Designing a Nanobody Against a Bacterial YHS Domain Protein

A binder must pay for the water it displaces, by covering nonpolar surface closely and giving buried polar groups new partners. The chosen site on this bacterial YHS domain-containing protein posed both demands, mixing aromatic rings with charged side chains and exposed backbone. All structures and effects on binding described here were computed, and none was measured.

Target sequence: MELRFYTENGVAIRGTDPVAYFQQSQPVPGKSEYTYEWMNATWQFASAENRDSFAKNPEKYAPQYGGFCAWAVSRGYTASTQPDAWKIVDGKLYLNYNRQVQKSWEKDIPGNITKANRNWPGVLNKG

Starting nanobody: EVQLVESGGGLVQAGGSLRLSCVASGIDGDLIAMAWYRQPPGNERDWVATIIHSRIKYADSVKGRFTVSRDNAKNTLYLQMNSLEPEDTATYYCWDILYDIWGQGTLVTVSS

Residues are numbered sequentially along each chain, without an antibody numbering scheme. In the starting model, the nanobody's CDR1 lay against target Tyr77 and Tyr97. CDR2 reached target Tyr77, Thr78 and Lys126, while CDR3 met Trp71, Arg75 and the stretch from Tyr97 to Val101. Each variant was made by mutating the best nanobody so far, called the reference, and was compared with it.

1. Asp100Glu, in CDR3, improved predicted binding. The aspartate had rested against target Trp71. Glutamate kept that contact and added a salt bridge to target Arg75, probably because its extra methylene gave the carboxylate more reach. Nanobody Ile97 lost its contacts with both target residues, but the variant became the reference.

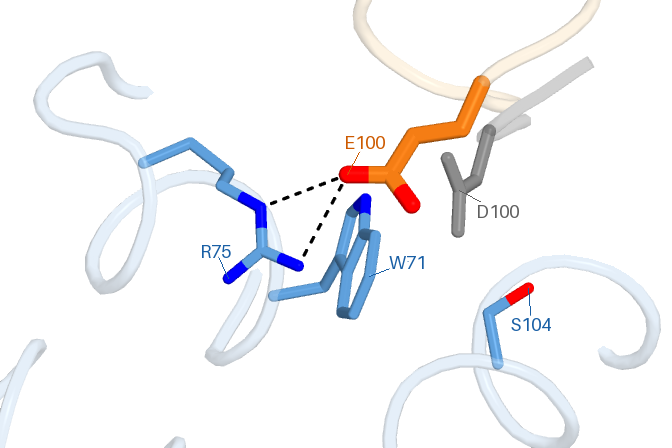
Asp100Glu is shown near target Trp71, Arg75 and Ser104, with the old side chain gray, the new one orange and target residues blue. These views use one predicted model apiece and draw its polar contacts as dashes; a bond that most other predictions lack is treated as absent in the text.

2. Asp30Leu/Glu100Asn had a negative predicted effect, and the reference stood. Asp30 in CDR1 had only grazed target Tyr97, whereas Glu100 had engaged Trp71 and Arg75. The variant could not be placed on the target with confidence. Losing the salt bridge is a plausible cause, although the two mutations cannot be separated.

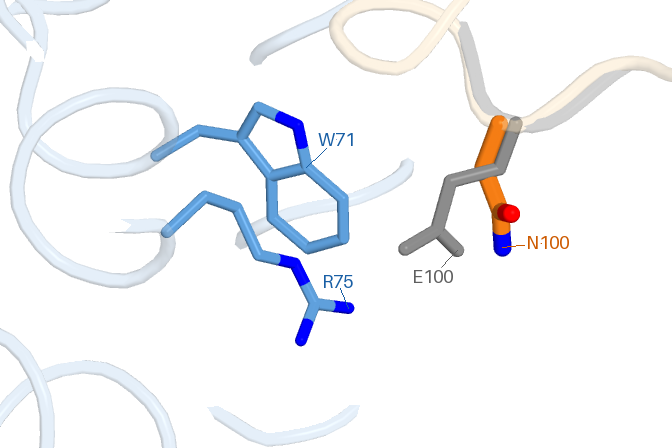
Glu100Asn is shown beside target Trp71 and Arg75.

3. Ile32Arg made the nanobody far less likely to bind, by the model, and was discarded. This CDR1 isoleucine had nestled against target Tyr77 and Tyr97, and with arginine no reliable complex emerged. A long, charged side chain presumably fitted poorly where a compact hydrocarbon had met the two rings.

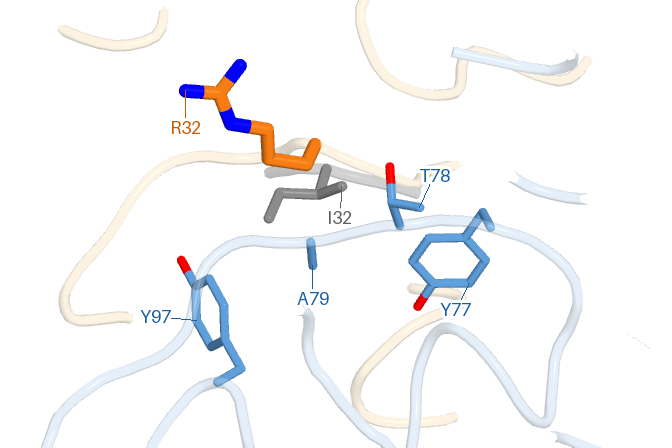
Ile32Arg is shown with target Tyr77, Thr78, Ala79 and Tyr97.

4. With Tyr99Trp, predicted binding was greatly reduced, and the mutation was dropped. The CDR3 tyrosine had hydrogen-bonded to target Asn98 while lying against Gln100 and Val101. The model found no convincing position for the variant. Although also aromatic, tryptophan is bulkier and lacks the hydroxyl, and either difference could have spoiled the fit.

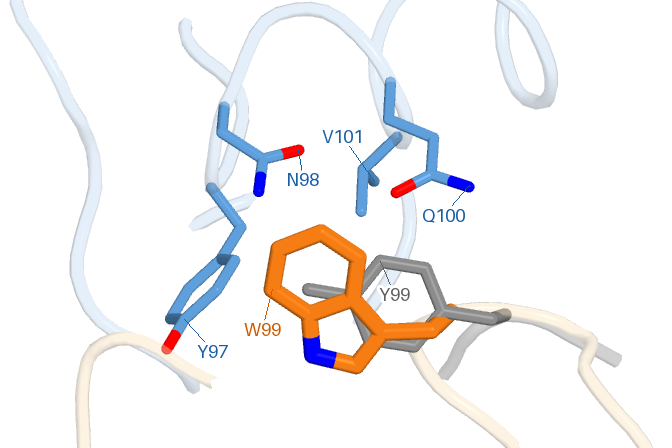
Tyr99Trp is shown among target Tyr97, Asn98, Gln100 and Val101.

5. His53Tyr, in CDR2, left predicted binding essentially unchanged. Histidine had hydrogen-bonded to the backbone of target Thr78 and Gly127. The nanobody now adopted a different pose, with tyrosine against target Trp71, Ala72, Ala79 and Tyr97. Polar contacts had apparently been traded for nonpolar ones without net gain, so the reference stayed.

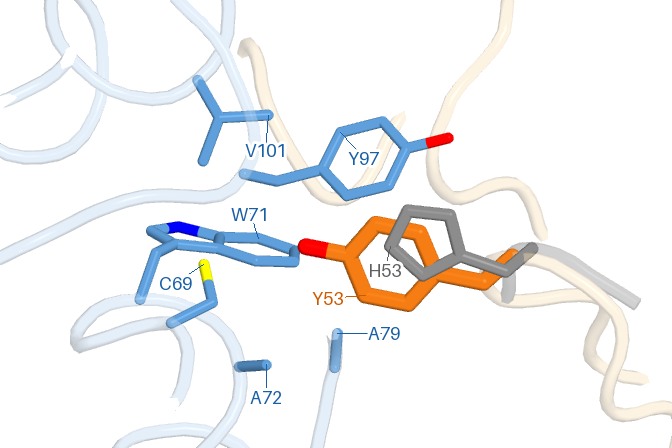
His53Tyr is shown near target Trp71, Ala72, Ala79 and Tyr97, with the old binder laid onto the new pose.

6. The predicted effect of Ile52Leu was positive. Both isomers packed against target Tyr77 from CDR2. Elsewhere, the backbone hydrogen bond of nanobody Asp28 moved from target Tyr97 to Asn98, and nanobody Arg55 ceased packing against target Lys126. These small shifts offered no clear explanation for the gain. Leu52 joined Glu100 in the reference.

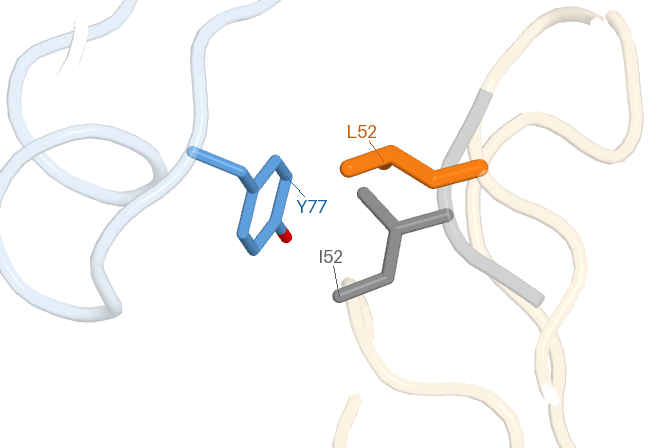
Ile52Leu is shown against target Tyr77.

7. Leu52Gly/His53Asn improved predicted binding, and both mutations were carried forward. Glycine gave up most of the leucine's contact with target Tyr77. Asparagine kept the histidine's hydrogen bond to the backbone of target Thr78, added another to that residue, and packed against Thr78 and Gly127. The backbones of nanobody Asn53 and Ser54 both bonded to that of Gly127. In CDR1, Ile32 shifted from target Tyr97 to Ala79, and Asp28 returned to Tyr97. A smaller, more flexible CDR2 may have settled closer to the target, but neither mutation can be credited alone.

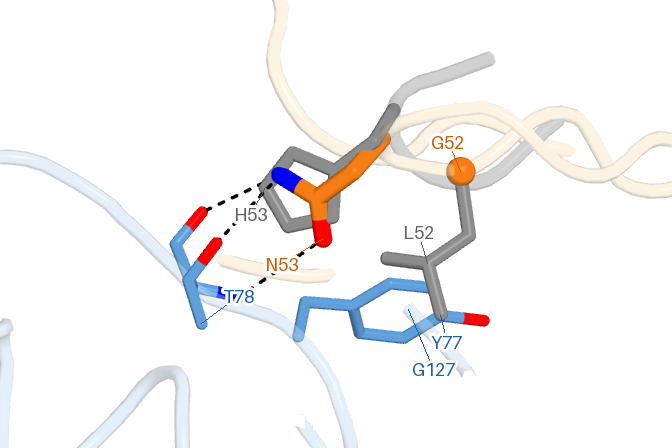
Leu52Gly/His53Asn is shown with target Tyr77, Thr78 and Gly127, with the old binder laid onto the new pose.

8. Leu98Tyr had a strongly negative predicted effect and was rejected. This CDR3 leucine had fitted against target Trp71 and Ala72, with its backbone hydrogen-bonded to Trp71. The variant had no dependable docking position, suggesting that the space accepted a branched aliphatic group but not a longer, rigid ring with a polar tip.

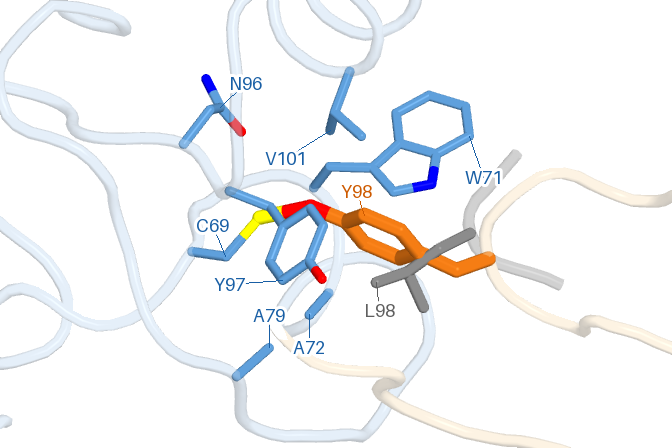
Leu98Tyr is shown with target residues including Trp71, Ala72, Tyr97 and Val101.

9. Ile97Gln, in CDR3, sharply reduced predicted binding and was not kept. Isoleucine had packed against target Arg75 and Tyr77. Glutamine retained the Tyr77 contact and hydrogen-bonded to the Arg75 backbone. Nanobody Glu100 also regained its salt bridge, which the reference by now lacked. However, nanobody Asn53 and Ser54 lost their backbone bonds to target Gly127. The new polar contacts apparently could not repay the loss of these bonds and of nonpolar packing.

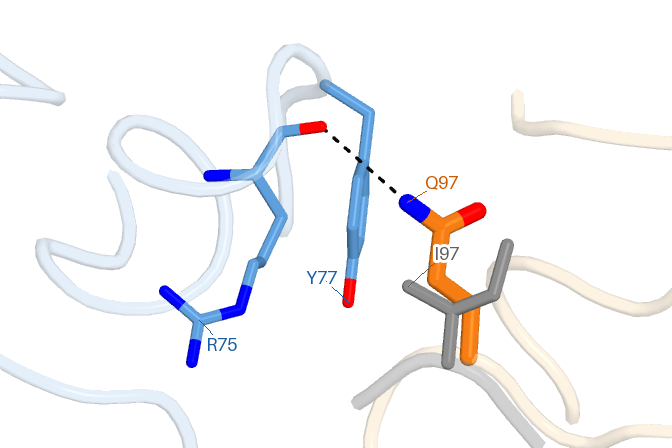
Ile97Gln is shown beside target Arg75 and Tyr77.

10. By the model, Glu100His was much less likely to bind, so glutamate remained. It had been packing against target Trp71, and the histidine variant yielded no trustworthy complex. A mostly neutral ring may be a poor substitute for a flexible acid near target Arg75, even without a persistent salt bridge.

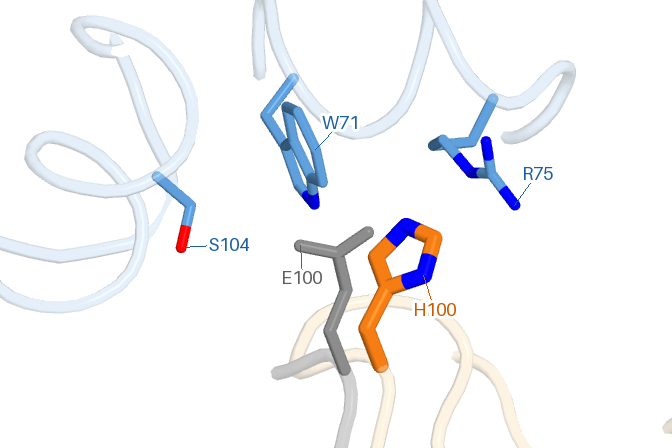
Glu100His is shown near target Trp71, Arg75 and Ser104.

11. Ile56Thr made no appreciable difference to predicted binding, and the reference was retained. Neither side chain at this CDR2 position touched the target consistently, which probably explains why exchanging a nonpolar group for a polar one mattered so little.

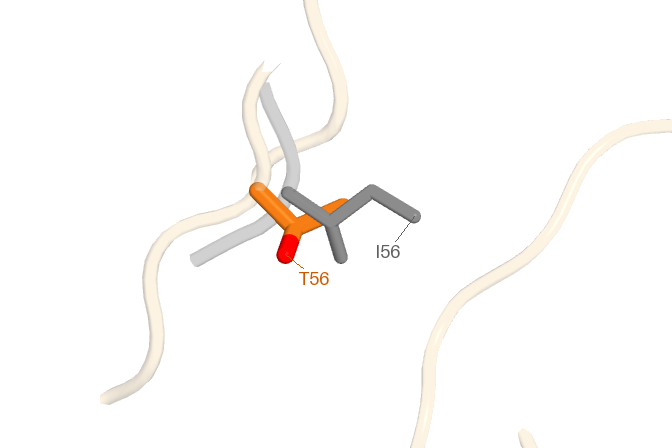
Ile56Thr is shown with no target residue close enough to be drawn.

12. Predicted binding fell steeply with Ala33Leu, in CDR1, which was set aside. Leucine contacted target Tyr77 as alanine had, and nanobody Thr50 now touched that ring too. But nanobody Asp28 lost its bond to target Tyr97, and Asn53 lost its packing on target Thr78 and its backbone bond to Gly127. The added bulk may have nudged the neighboring loops out of register.

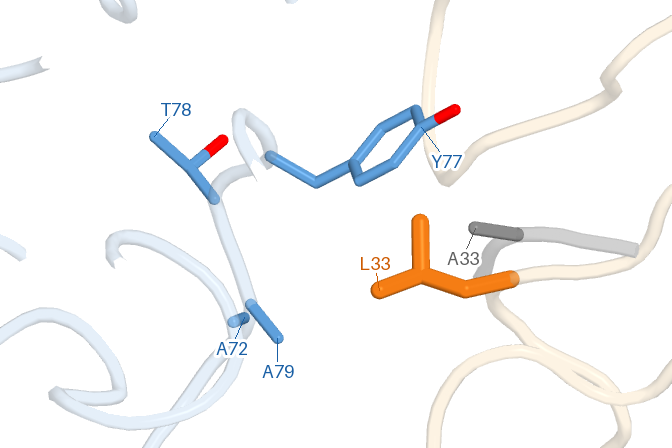
Ala33Leu is shown with target Ala72, Tyr77, Thr78 and Ala79.

13. For Asn53His/Tyr99Phe, the predicted effect was strongly negative, and neither mutation was adopted. The first replaced the amide that engaged target Thr78, and the second removed the hydroxyl that probably bonded to target Asn98. The position of the variant on the target was uncertain. Histidine had served in earlier references, though never beside Gly52, so the blame cannot be divided.

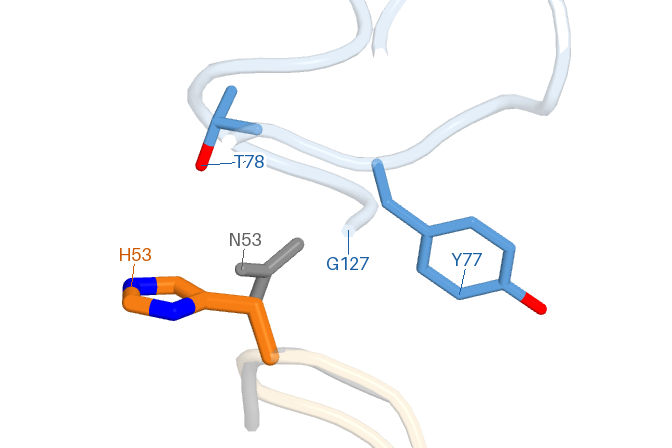
Asn53His is shown near target Tyr77, Thr78 and Gly127, with the variant laid onto the earlier design's pose.

14. Gly29Met, in CDR1, left the nanobody far less likely to bind in the model and was abandoned. Like glycine, methionine only brushed target Tyr97. The Glu100 salt bridge reappeared, but nanobody Asp28 lost its bond to target Tyr97, and Ser54 its bond to target Gly127. Glycine may have permitted a loop shape that methionine disfavored.

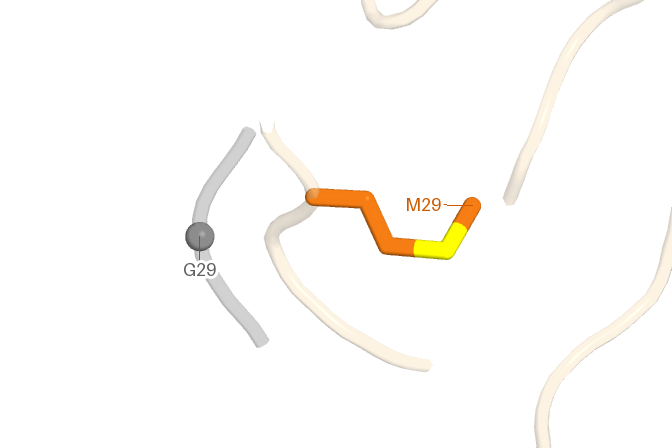
Gly29Met is shown with the old binder laid onto the new pose and no target residue near enough to be drawn.

15. Glu100Ser greatly reduced predicted binding, leaving the reference in place. Serine scarcely reached target Trp71, against which glutamate had packed. In CDR2, Arg55 also lost hydrogen bonds to the backbone of target Asn125 and Gly127. The short, neutral side chain seemed unable to support this edge of the interface.

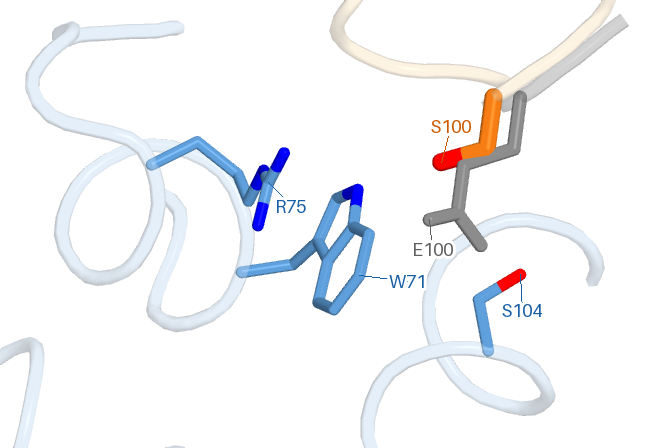
Glu100Ser is shown with target Trp71, Arg75 and Ser104.

16. Asn53Pro/Glu100Pro had a large negative effect on predicted binding and was not retained. The original residues had engaged target Thr78 and Gly127, and Trp71, respectively, and the variant gave no credible complex. Proline restricts the backbone and cannot donate a hydrogen bond, so either mutation could have been responsible.

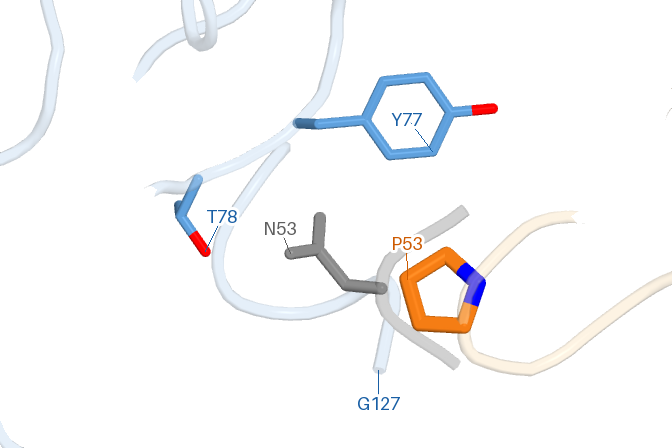
Asn53Pro is shown beside target Tyr77, Thr78 and Gly127.

The best design overall was variant 7, which differed from the start by Ile52Gly/His53Asn/Asp100Glu. Its predicted binding was much improved over that of the starting nanobody, although the modelled interface was only moderately confident.

Final nanobody: EVQLVESGGGLVQAGGSLRLSCVASGIDGDLIAMAWYRQPPGNERDWVATIGNSRIKYADSVKGRFTVSRDNAKNTLYLQMNSLEPEDTATYYCWDILYEIWGQGTLVTVSS

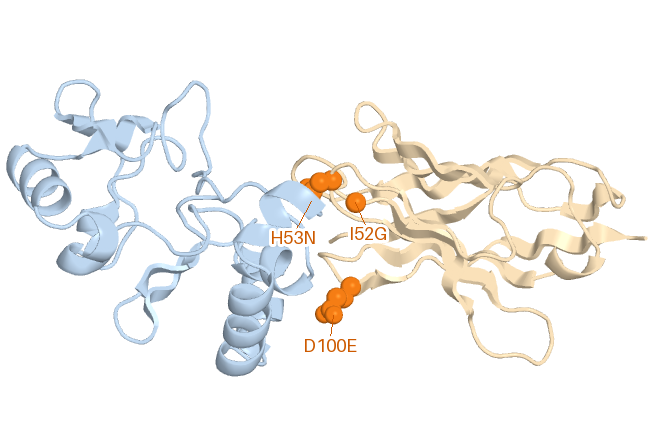
The final complex is shown with the target pale blue, the binder pale orange and the side chains that differ from the start as orange spheres.

For this target, the predictions favored a compact CDR2 that hydrogen-bonded to the target's backbone. Nanobody Gly52 and Asn53, supported only as a pair, belonged to a loop in which residues 53 to 55 engaged target Thr78, Asn125 and Gly127. In CDR3, they favored aliphatic Ile97 and Leu98 against target Tyr77 and Trp71, respectively, and Tyr99 beside target Asn98. At nanobody position 100, next to target Trp71, glutamate outperformed aspartate, histidine and serine, although its salt bridge to Arg75 was absent from the final model. In CDR1, the preference was for Gly29, a nonpolar Ile32 and a small Ala33.

The changes to avoid, by these predictions, were added bulk at nanobody positions 29, 33, 98 and 99, arginine at 32 and glutamine at 97. A new hydrogen bond or salt bridge was no assurance of better predicted binding when CDR2 lost part of its hold on target Gly127.